# Designing a minibinder against a DUF2384 domain

A phenylalanine sits on a helix near the start of the target, a DUF2384 domain-containing protein from the Telluria group. Its ring and two nearby leucines form a hydrophobic patch with charged residues on either side. The site continues across a loop and a short helix to the end of the chain shown, which may be one domain of a larger protein.

Target sequence: MEPIRESNKRLLAEFAVKERKRIVELAASGQLVELVRMAEQLGVTPQAVLDAEATCRIFSLEGINGKLYPAFYASTRLNRVLLEAVSSRLDRLPGASKWQFFTTPRLSLGGKTPIEALEAGENDLVVAAAAAFMEG

The starting design was a 72-residue minibinder with three helices: SEEEQEERDLNKVRRLAELMEKFKRNAPSLSSEDIKEYRRLVHELMFSPLAQAVMAPAAEFEAFVEEAAARQ

Folding the sequences together gives this model.
């Protein structure tokens, strides 16, 4: 029988394997992109992306070879200022939790993800969903 | 201390994994208490530095947990 601390660390490593697979799949589909690609898609310098991240206007996840950024920030179907404002309301969360918010279908949004709801112009509903997500 | 908080977070991950295994084994008969505990742990861990490790596994169970909750 191994100590609880070591068993917990092994369990966390097992979860990390699943997360790595998910991250690789999201990068392969172009849903997560590296810094230089994010900057290209946004039409800004890589430093501007880092500045936006530092001020919680965008976020990143840890990828295999460094940080990855959600490609939806460059979507022509979204108002970027609004997307950044919603992102800022989630500022206390790690990037993985912000990703979960934006990409999970929600009953309060009629089964749409927050990204899909923003594309549909349901801005007040998404702001309310972000507030509810933070409150738990 | 930070070390104490990390240990508490790791214990939450362990409990979450235990509930996930219980859900796999007992899908039709999950208790409302277990569902509430699962949701609380996910919410607490979403603020943790450990969030990235747990959010993908939790997402896999989301539809399953929602269906079980609807039966309650």
């Amino acid at each position: 029988m191994e100590p609880i601390r070591e068993s917990n660390k092994r369990l966390l490593a097992e979860f990390a394997v699943k997360e790595r697979k998910r991250i690789v799949e999201l990068a392969a589909s172009g849903q997560l992109v590296e810094l230089v690609r994010m900057a290209e898609q946004l039409g800004v310098t890589p430093q501007a992306v880092l500045d936006a991240e530092a001020t919680c206007r965008i976020f990143s996840l840890e990828g295999i070879n460094g940080k990855l950024y959600p490609a939806f920030y460059a979507s022509t179907r979204l108002n970027r200022v609004l997307l950044e404002a919603v992102s800022s309301r989630l500022d206390r969360l790690p990037g993985a939790s912000k990703w979960q918010f934006f990409t999970t279908p929600r009953l309060s949004l009629g089964g749409k993800t927050p990204i899909e709801a923003l594309e549909a112009g349901e801005n007040d509903l998404v702001v309310a969903a972000a507030a509810a997500f933070m409150e738990g | 201390s930070e070390e104490e908080q990390e240990e508490r977070d790791l214990n939450k991950v362990r409990r979450l994994a235990e509930l996930m295994e219980k859900f796999k084994r007992n899908a039709p008969s999950l208790s409302s208490e277990d569902i509430k505990e699962y949701r609380r742990l996910v919410h607490e861990l979403m603020f943790s530095p450990l969030a990235q490790a747990v959010m993908a596994p939790a997402a896999e169970f989301e539809a399953f947990v929602e269906e079980a909750a609807a039966r309650q």

Every structure and binding effect described here was computed, and none was measured.

At the start, the binder's first helix lay along target Ser7, Asn8, Leu11, Leu12 and that phenylalanine, Phe15. Its second helix met target Leu93 and the last few residues of the chain, while its third reached Phe15 from another side. Each mutant was made from the best design so far, called the reference, and compared with it.

1. Met46→Lys gave a clear predicted gain. In the binder's second helix, methionine had rested against target Leu93 and Phe133, with a backbone hydrogen bond to Ser97. Lysine kept all of this and added a hydrogen bond to the backbone of Phe133. It probably suited the spot because its long carbon chain could stand in for methionine while its amino group reached a carbonyl near the end of a target helix. Elsewhere, binder Glu6 formed a salt bridge with target Arg5, and some packing by binder Val13, Ala53 and Met55 fell away. This mutant became the reference.

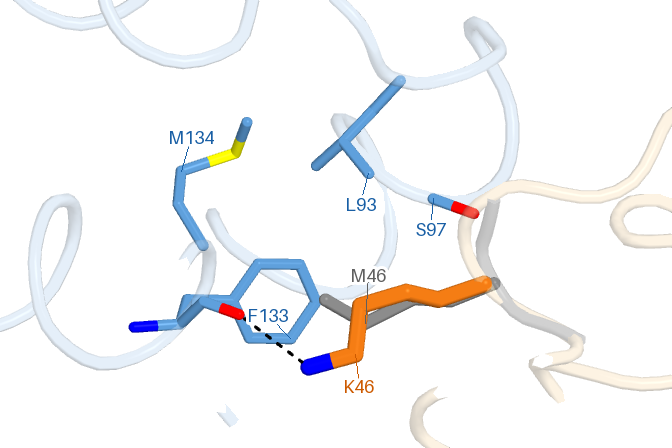
Met46→Lys beside target Leu93, Ser97, Phe133 and Met134, with the old side chain in gray, the new one in orange and target residues in blue. The close-ups each come from a single predicted structure, whose polar contacts are dashed; the text follows the consensus of the predictions, so the two can differ.

2. Leu50→Tyr left computed binding about level. This residue, in the loop between the binder's second and third helices, leaned on target Leu12 both before and after. The third helix picked up contacts with target Thr104 and Leu107, while binder Val54 lost touch with Phe15. The larger ring seemed to fit without offering a net advantage, so the reference kept its leucine.

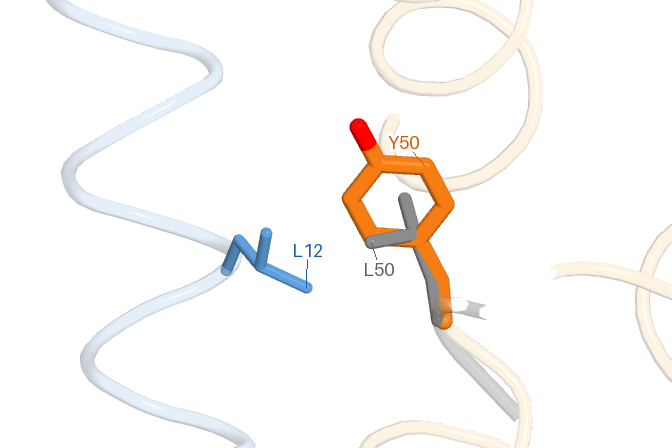
Leu50→Tyr next to target Leu12.

3. With Glu7→Lys, computed binding dropped sharply. The glutamate, early in the binder's first helix, had only grazed target Arg5. Lysine made no lasting contact, and the neighboring salt bridge from binder Glu6 to Arg5 disappeared. Putting a positive charge near the arginine probably turned attraction into repulsion, which can act even between side chains that hardly meet. The substitution was dropped.

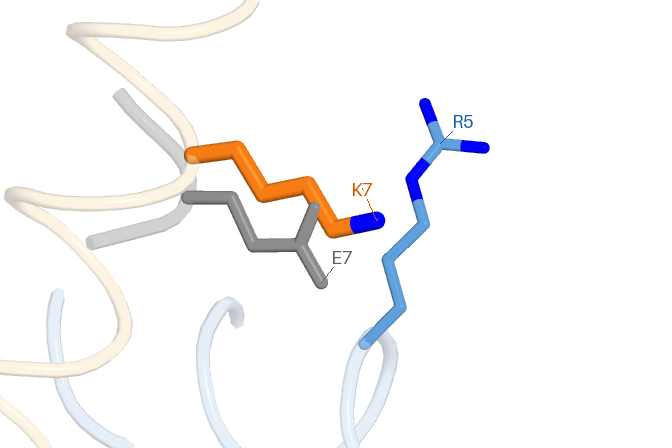
Glu7→Lys near target Arg5.

4. His43→Phe made little difference in silico. Both rings, projecting from the binder's second helix, lay against target Glu135 and Gly136. That suggests histidine's polar atoms were dispensable here, and that a more hydrophobic ring had little to gain against a glutamate and a glycine. Histidine stayed.

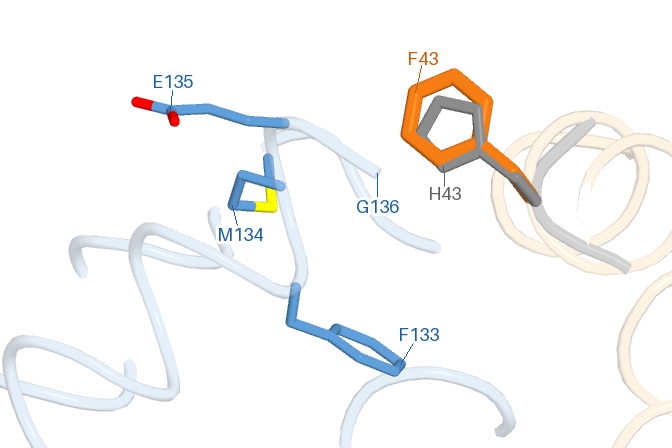
His43→Phe beside target Phe133, Met134, Glu135 and Gly136.

5. The mutant combining Glu6→Lys and Lys46→Phe underperformed badly in silico. In the binder's first helix, Lys6 gave up the salt bridge to target Arg5. In the second, Phe46 kept the backbone hydrogen bond to target Ser97 but left Leu93 and Phe133 for Ala96, Ser97 and Gln100, and its ring could not replace lysine's hydrogen bond to Phe133. Binder Asn11 also lost its hydrogen bond to target Asn8, and binder Lys24 came close to the like-charged target Lys18. Either substitution could have been costly, and their effects could not be separated. Neither was kept.

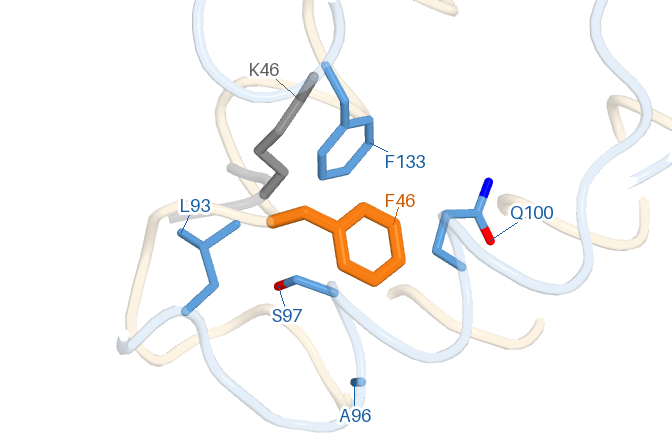
Lys46→Phe among target Leu93, Ala96, Ser97, Gln100 and Phe133.

6. Ala17→Leu brought a large predicted loss. Alanine in the binder's first helix had sat against target Leu11 and Phe15, and leucine touched the same residues. However, binder Val54 came away from Phe15, and the salt bridge between binder Glu6 and target Arg5 was lost. Although leucine matched the chemistry of the patch, it was probably too large for a space that a methyl group already filled. Alanine was retained.

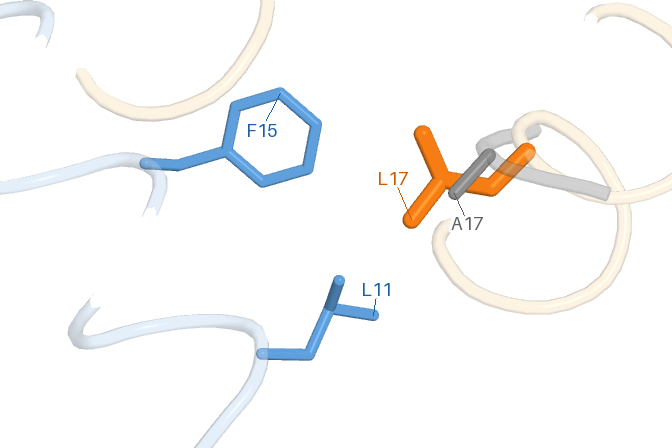
Ala17→Leu against target Leu11 and Phe15.

7. Asn26→Glu together with Phe64→Tyr produced no appreciable change in computed binding. These positions, in the binder's first and third helices, had no persistent contact with the target before or after. The salt bridge from binder Glu6 to target Arg5 vanished here too, so its loss alone was unlikely to explain the steep declines in earlier mutants. The reference was unchanged.

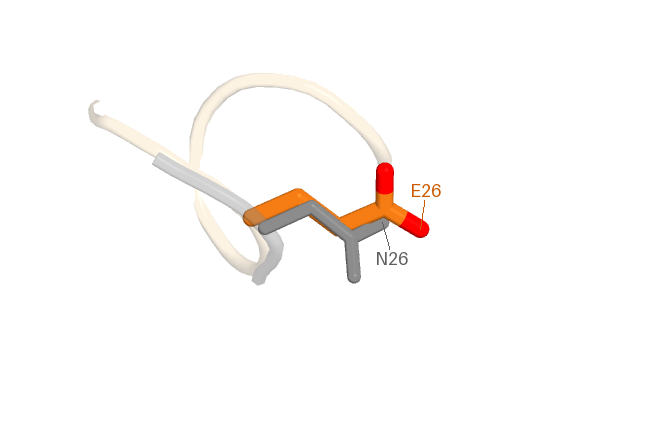
Asn26→Glu, with no target residue near enough to be drawn.

8. Leu50→Phe performed much like the reference in silico. The new ring in the binder's loop rested on target Leu12, as leucine and tyrosine had. With all three roughly equivalent, the position appeared to accept a sizable hydrophobic side chain without much preference for its shape. Leucine again remained.

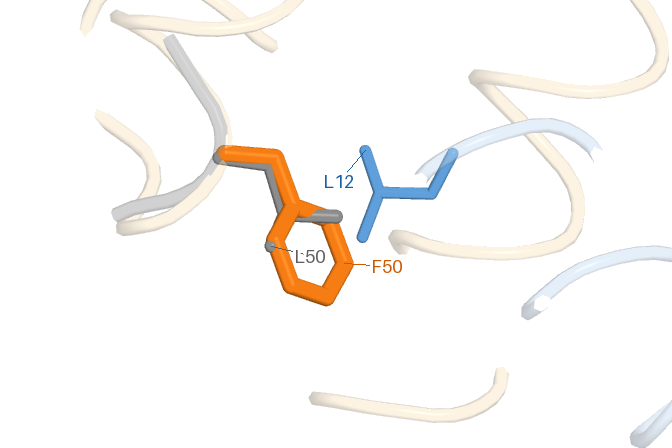
Leu50→Phe next to target Leu12.

9. Computed binding went up clearly with Tyr38→Phe and Ala63→Gln. Position 38, in the binder's second helix, stayed clear of the target, while Gln63 in the third just brushed target Pro105, which alanine had not. The larger change was at binder Gln52. It left target Glu19 and gave up a hydrogen bond to the backbone of target Glu62, instead settling against Pro94 and hydrogen bonding to the backbones of Ala96 and Ser97. Binder Ala51 lost its own contact with Pro94. The new seating of Gln52 may explain the improvement, but neither substitution could be credited alone. Both joined Lys46 in the new reference.

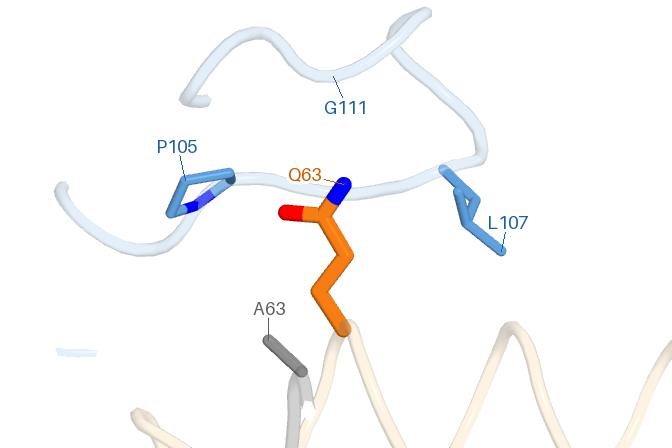
Ala63→Gln near target Pro105, Leu107 and Gly111.

10. Pairing Ser29→Pro with Phe61→Met led to a clear predicted loss. Neither the binder's first loop at position 29 nor its third helix at position 61 engaged the target, before or after. Yet binder Gln52 left target Pro94 and the backbones of Ala96 and Ser97, returning to target Glu62. A stiffer loop or the removal of an aromatic ring might have altered how the binder's helices sat together, though the contacts did not show which mattered. The pair was discarded.

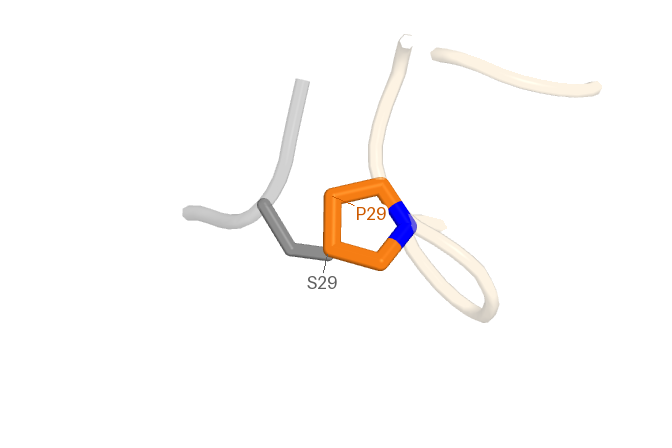
Ser29→Pro, with no target residue close enough to appear.

11. Ile35→Phe sent computed binding far down. Neither side chain at this position in the binder's second helix held a contact with the target. Binder Gln52 again traded target Pro94, Ala96 and Ser97 for Glu62, and binder Ala51 returned to Pro94. A bulky ring may have disturbed the binder's own packing, but the interface contacts did not account for the size of the drop. Isoleucine stayed.

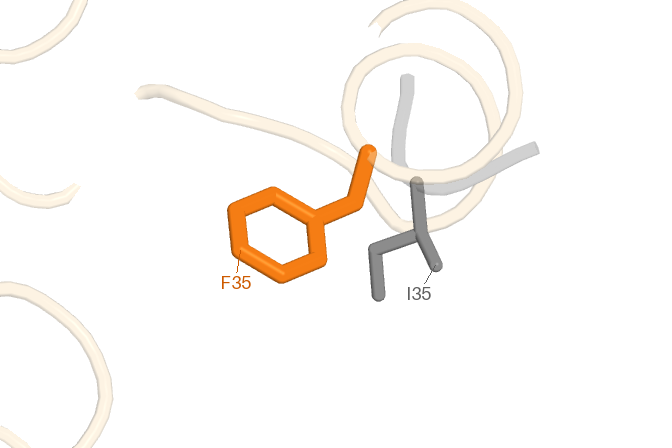
Ile35→Phe, with no target residue within drawing range.

12. Ala53→Ser was essentially neutral in silico. Near the start of the binder's third helix, both residues nestled against target Phe15, Ala16 and Glu19. Serine was apparently small enough to fit, but its hydroxyl found no hydrogen bond to the target. The reference kept alanine.

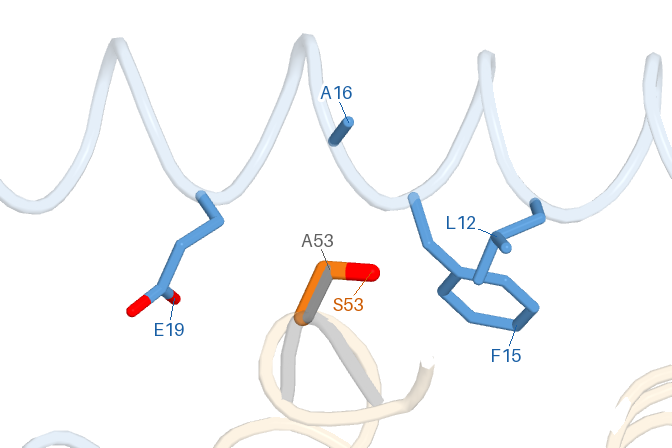
Ala53→Ser beside target Leu12, Phe15, Ala16 and Glu19.

13. Computed binding held steady with Ala51→Gly. This binder loop residue no longer had a regular contact with the target in the reference, and glycine made none either, so removing the methyl group presumably cost little. New contacts from binder Met55 to target Gln100 and from binder Ala59 to target Thr104 brought no evident benefit. The substitution was not carried forward.

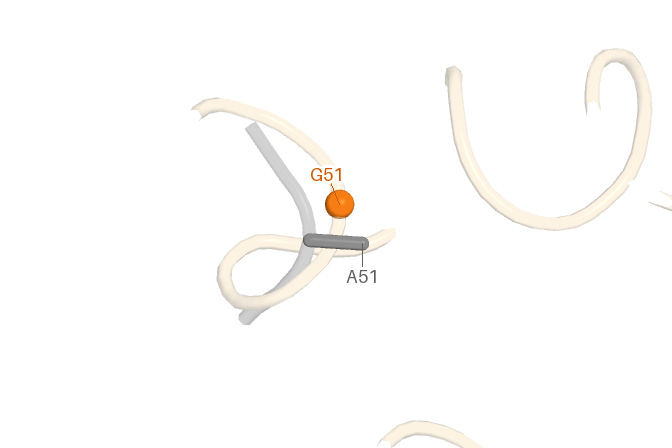
Ala51→Gly, with no target residue near enough to show.

14. Val13→Asn plainly underperformed in silico. Both side chains reached from the binder's first helix to target Phe15, but a polar amide was probably a poorer partner for the ring than valine's hydrocarbon. Further away, binder Phe47 lost target Arg92, and binder Gln52 shifted from Pro94 and the Ala96 backbone toward target Ile23 and Glu62. Valine was retained.

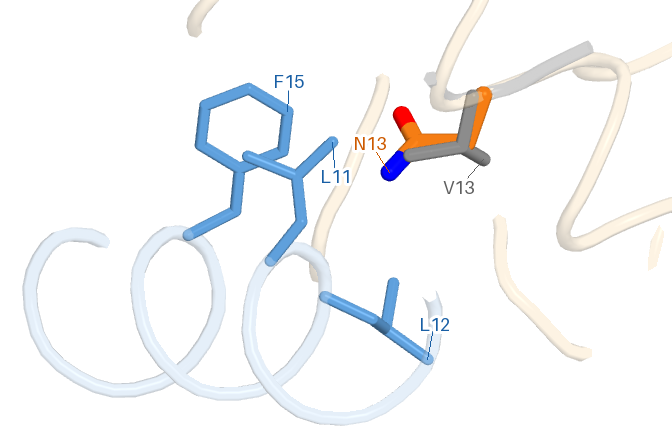
Val13→Asn near target Leu11, Leu12 and Phe15.

15. Gln52→Phe with Ala56→Asp, both in the binder's third helix, caused a steep predicted loss. Glutamine had lain against target Pro94 and Ala96 and hydrogen bonded to Ala96 and Ser97. Phenylalanine, which has no polar side-chain atoms, moved to Phe15 and Glu19 instead. Asp56 turned alanine's simple contact with target Arg22 into a salt bridge, while the first helix lost contacts with target Arg5, Lys9 and Leu11. Losing glutamine's hydrogen bonds was a plausible cause, though the aspartate was never tried alone. Neither substitution was adopted.

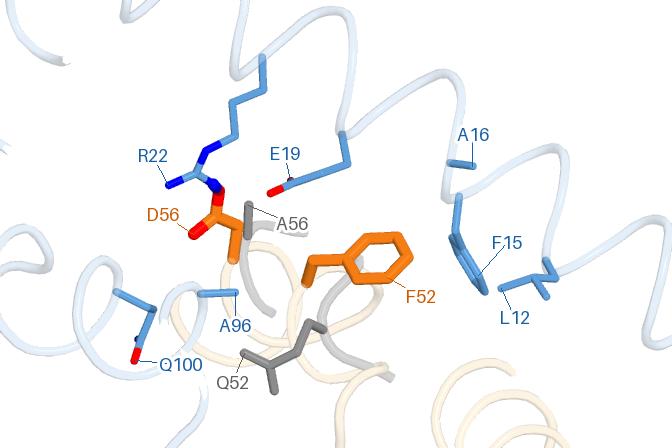
Gln52→Phe and Ala56→Asp among target Leu12, Phe15, Ala16, Glu19, Arg22, Ala96 and Gln100.

16. For Glu21→Arg combined with Gln63→Glu, computed binding went down clearly. Position 21 in the binder's first helix had no stable target contact in either form, and Glu63 in the third lost glutamine's light touch on target Pro105. Binder Arg14 also lost its packing against target Leu11 and its hydrogen bond to the Ser7 backbone, while binder Gln52 slipped off Pro94. The altered charges may have nudged the binder out of position, but the blame could not be assigned to one of them. The reference stood.

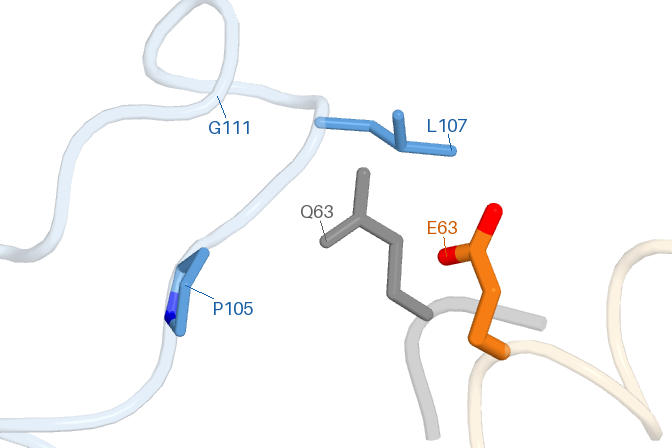
Gln63→Glu near target Pro105, Leu107 and Gly111.

The best design overall was mutant 9, carrying Tyr38→Phe, Met46→Lys and Ala63→Gln. It far outperformed the starting design in silico, and its interface was predicted with confidence.

Final sequence: SEEEQEERDLNKVRRLAELMEKFKRNAPSLSSEDIKEFRRLVHELKFSPLAQAVMAPAAEFEQFVEEAAARQ

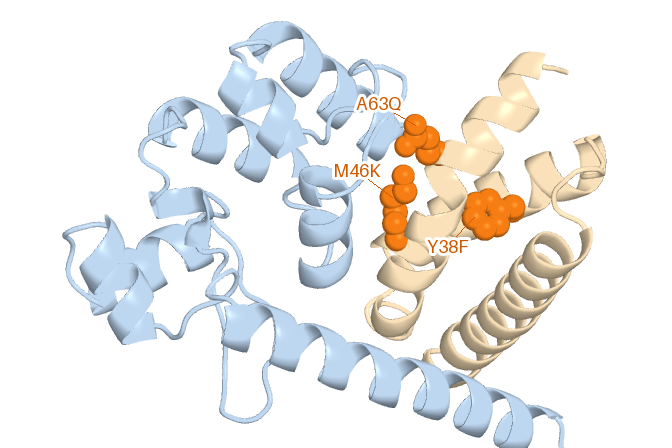
The whole final complex, with the target in pale blue, the binder in pale orange and the side chains that differ from the start as orange spheres.

Against this target, the predictions favored a close, hydrophobic fit around Phe15, supplied by binder Val13, Ala17, Met20, Ala53, Val54 and Pro57. Position 13 did better nonpolar, position 17 did better small, and position 53 accepted alanine or serine. Over target Leu12, binder position 50 could take leucine or an aromatic ring. Further along the same target helix, the final model had binder Asn11 and Arg14 hydrogen bonding to Asn8, with Arg14 also reaching Ser7, and the acidic Glu6 and Glu7 pairing with Arg5.

On the other side of the site, the predictions favored long side chains with polar tips. Binder Lys46 covered target Leu93 and bonded to the Phe133 backbone, while binder Gln52 sat by Pro94 and bonded to Ala96 and Ser97. Binder Phe47 added hydrophobic cover over target Leu93 and Met134, and either histidine or phenylalanine served at position 43.

The predictions argued against positive charge near target Arg5, extra bulk at binder position 17 and an amide at position 13. Aromatic rings at positions 46 and 52 also looked unpromising, although each was tried only alongside another substitution. Positions away from the interface needed care as well, since a phenylalanine at binder position 35 brought a large predicted loss without any steady contact with the target.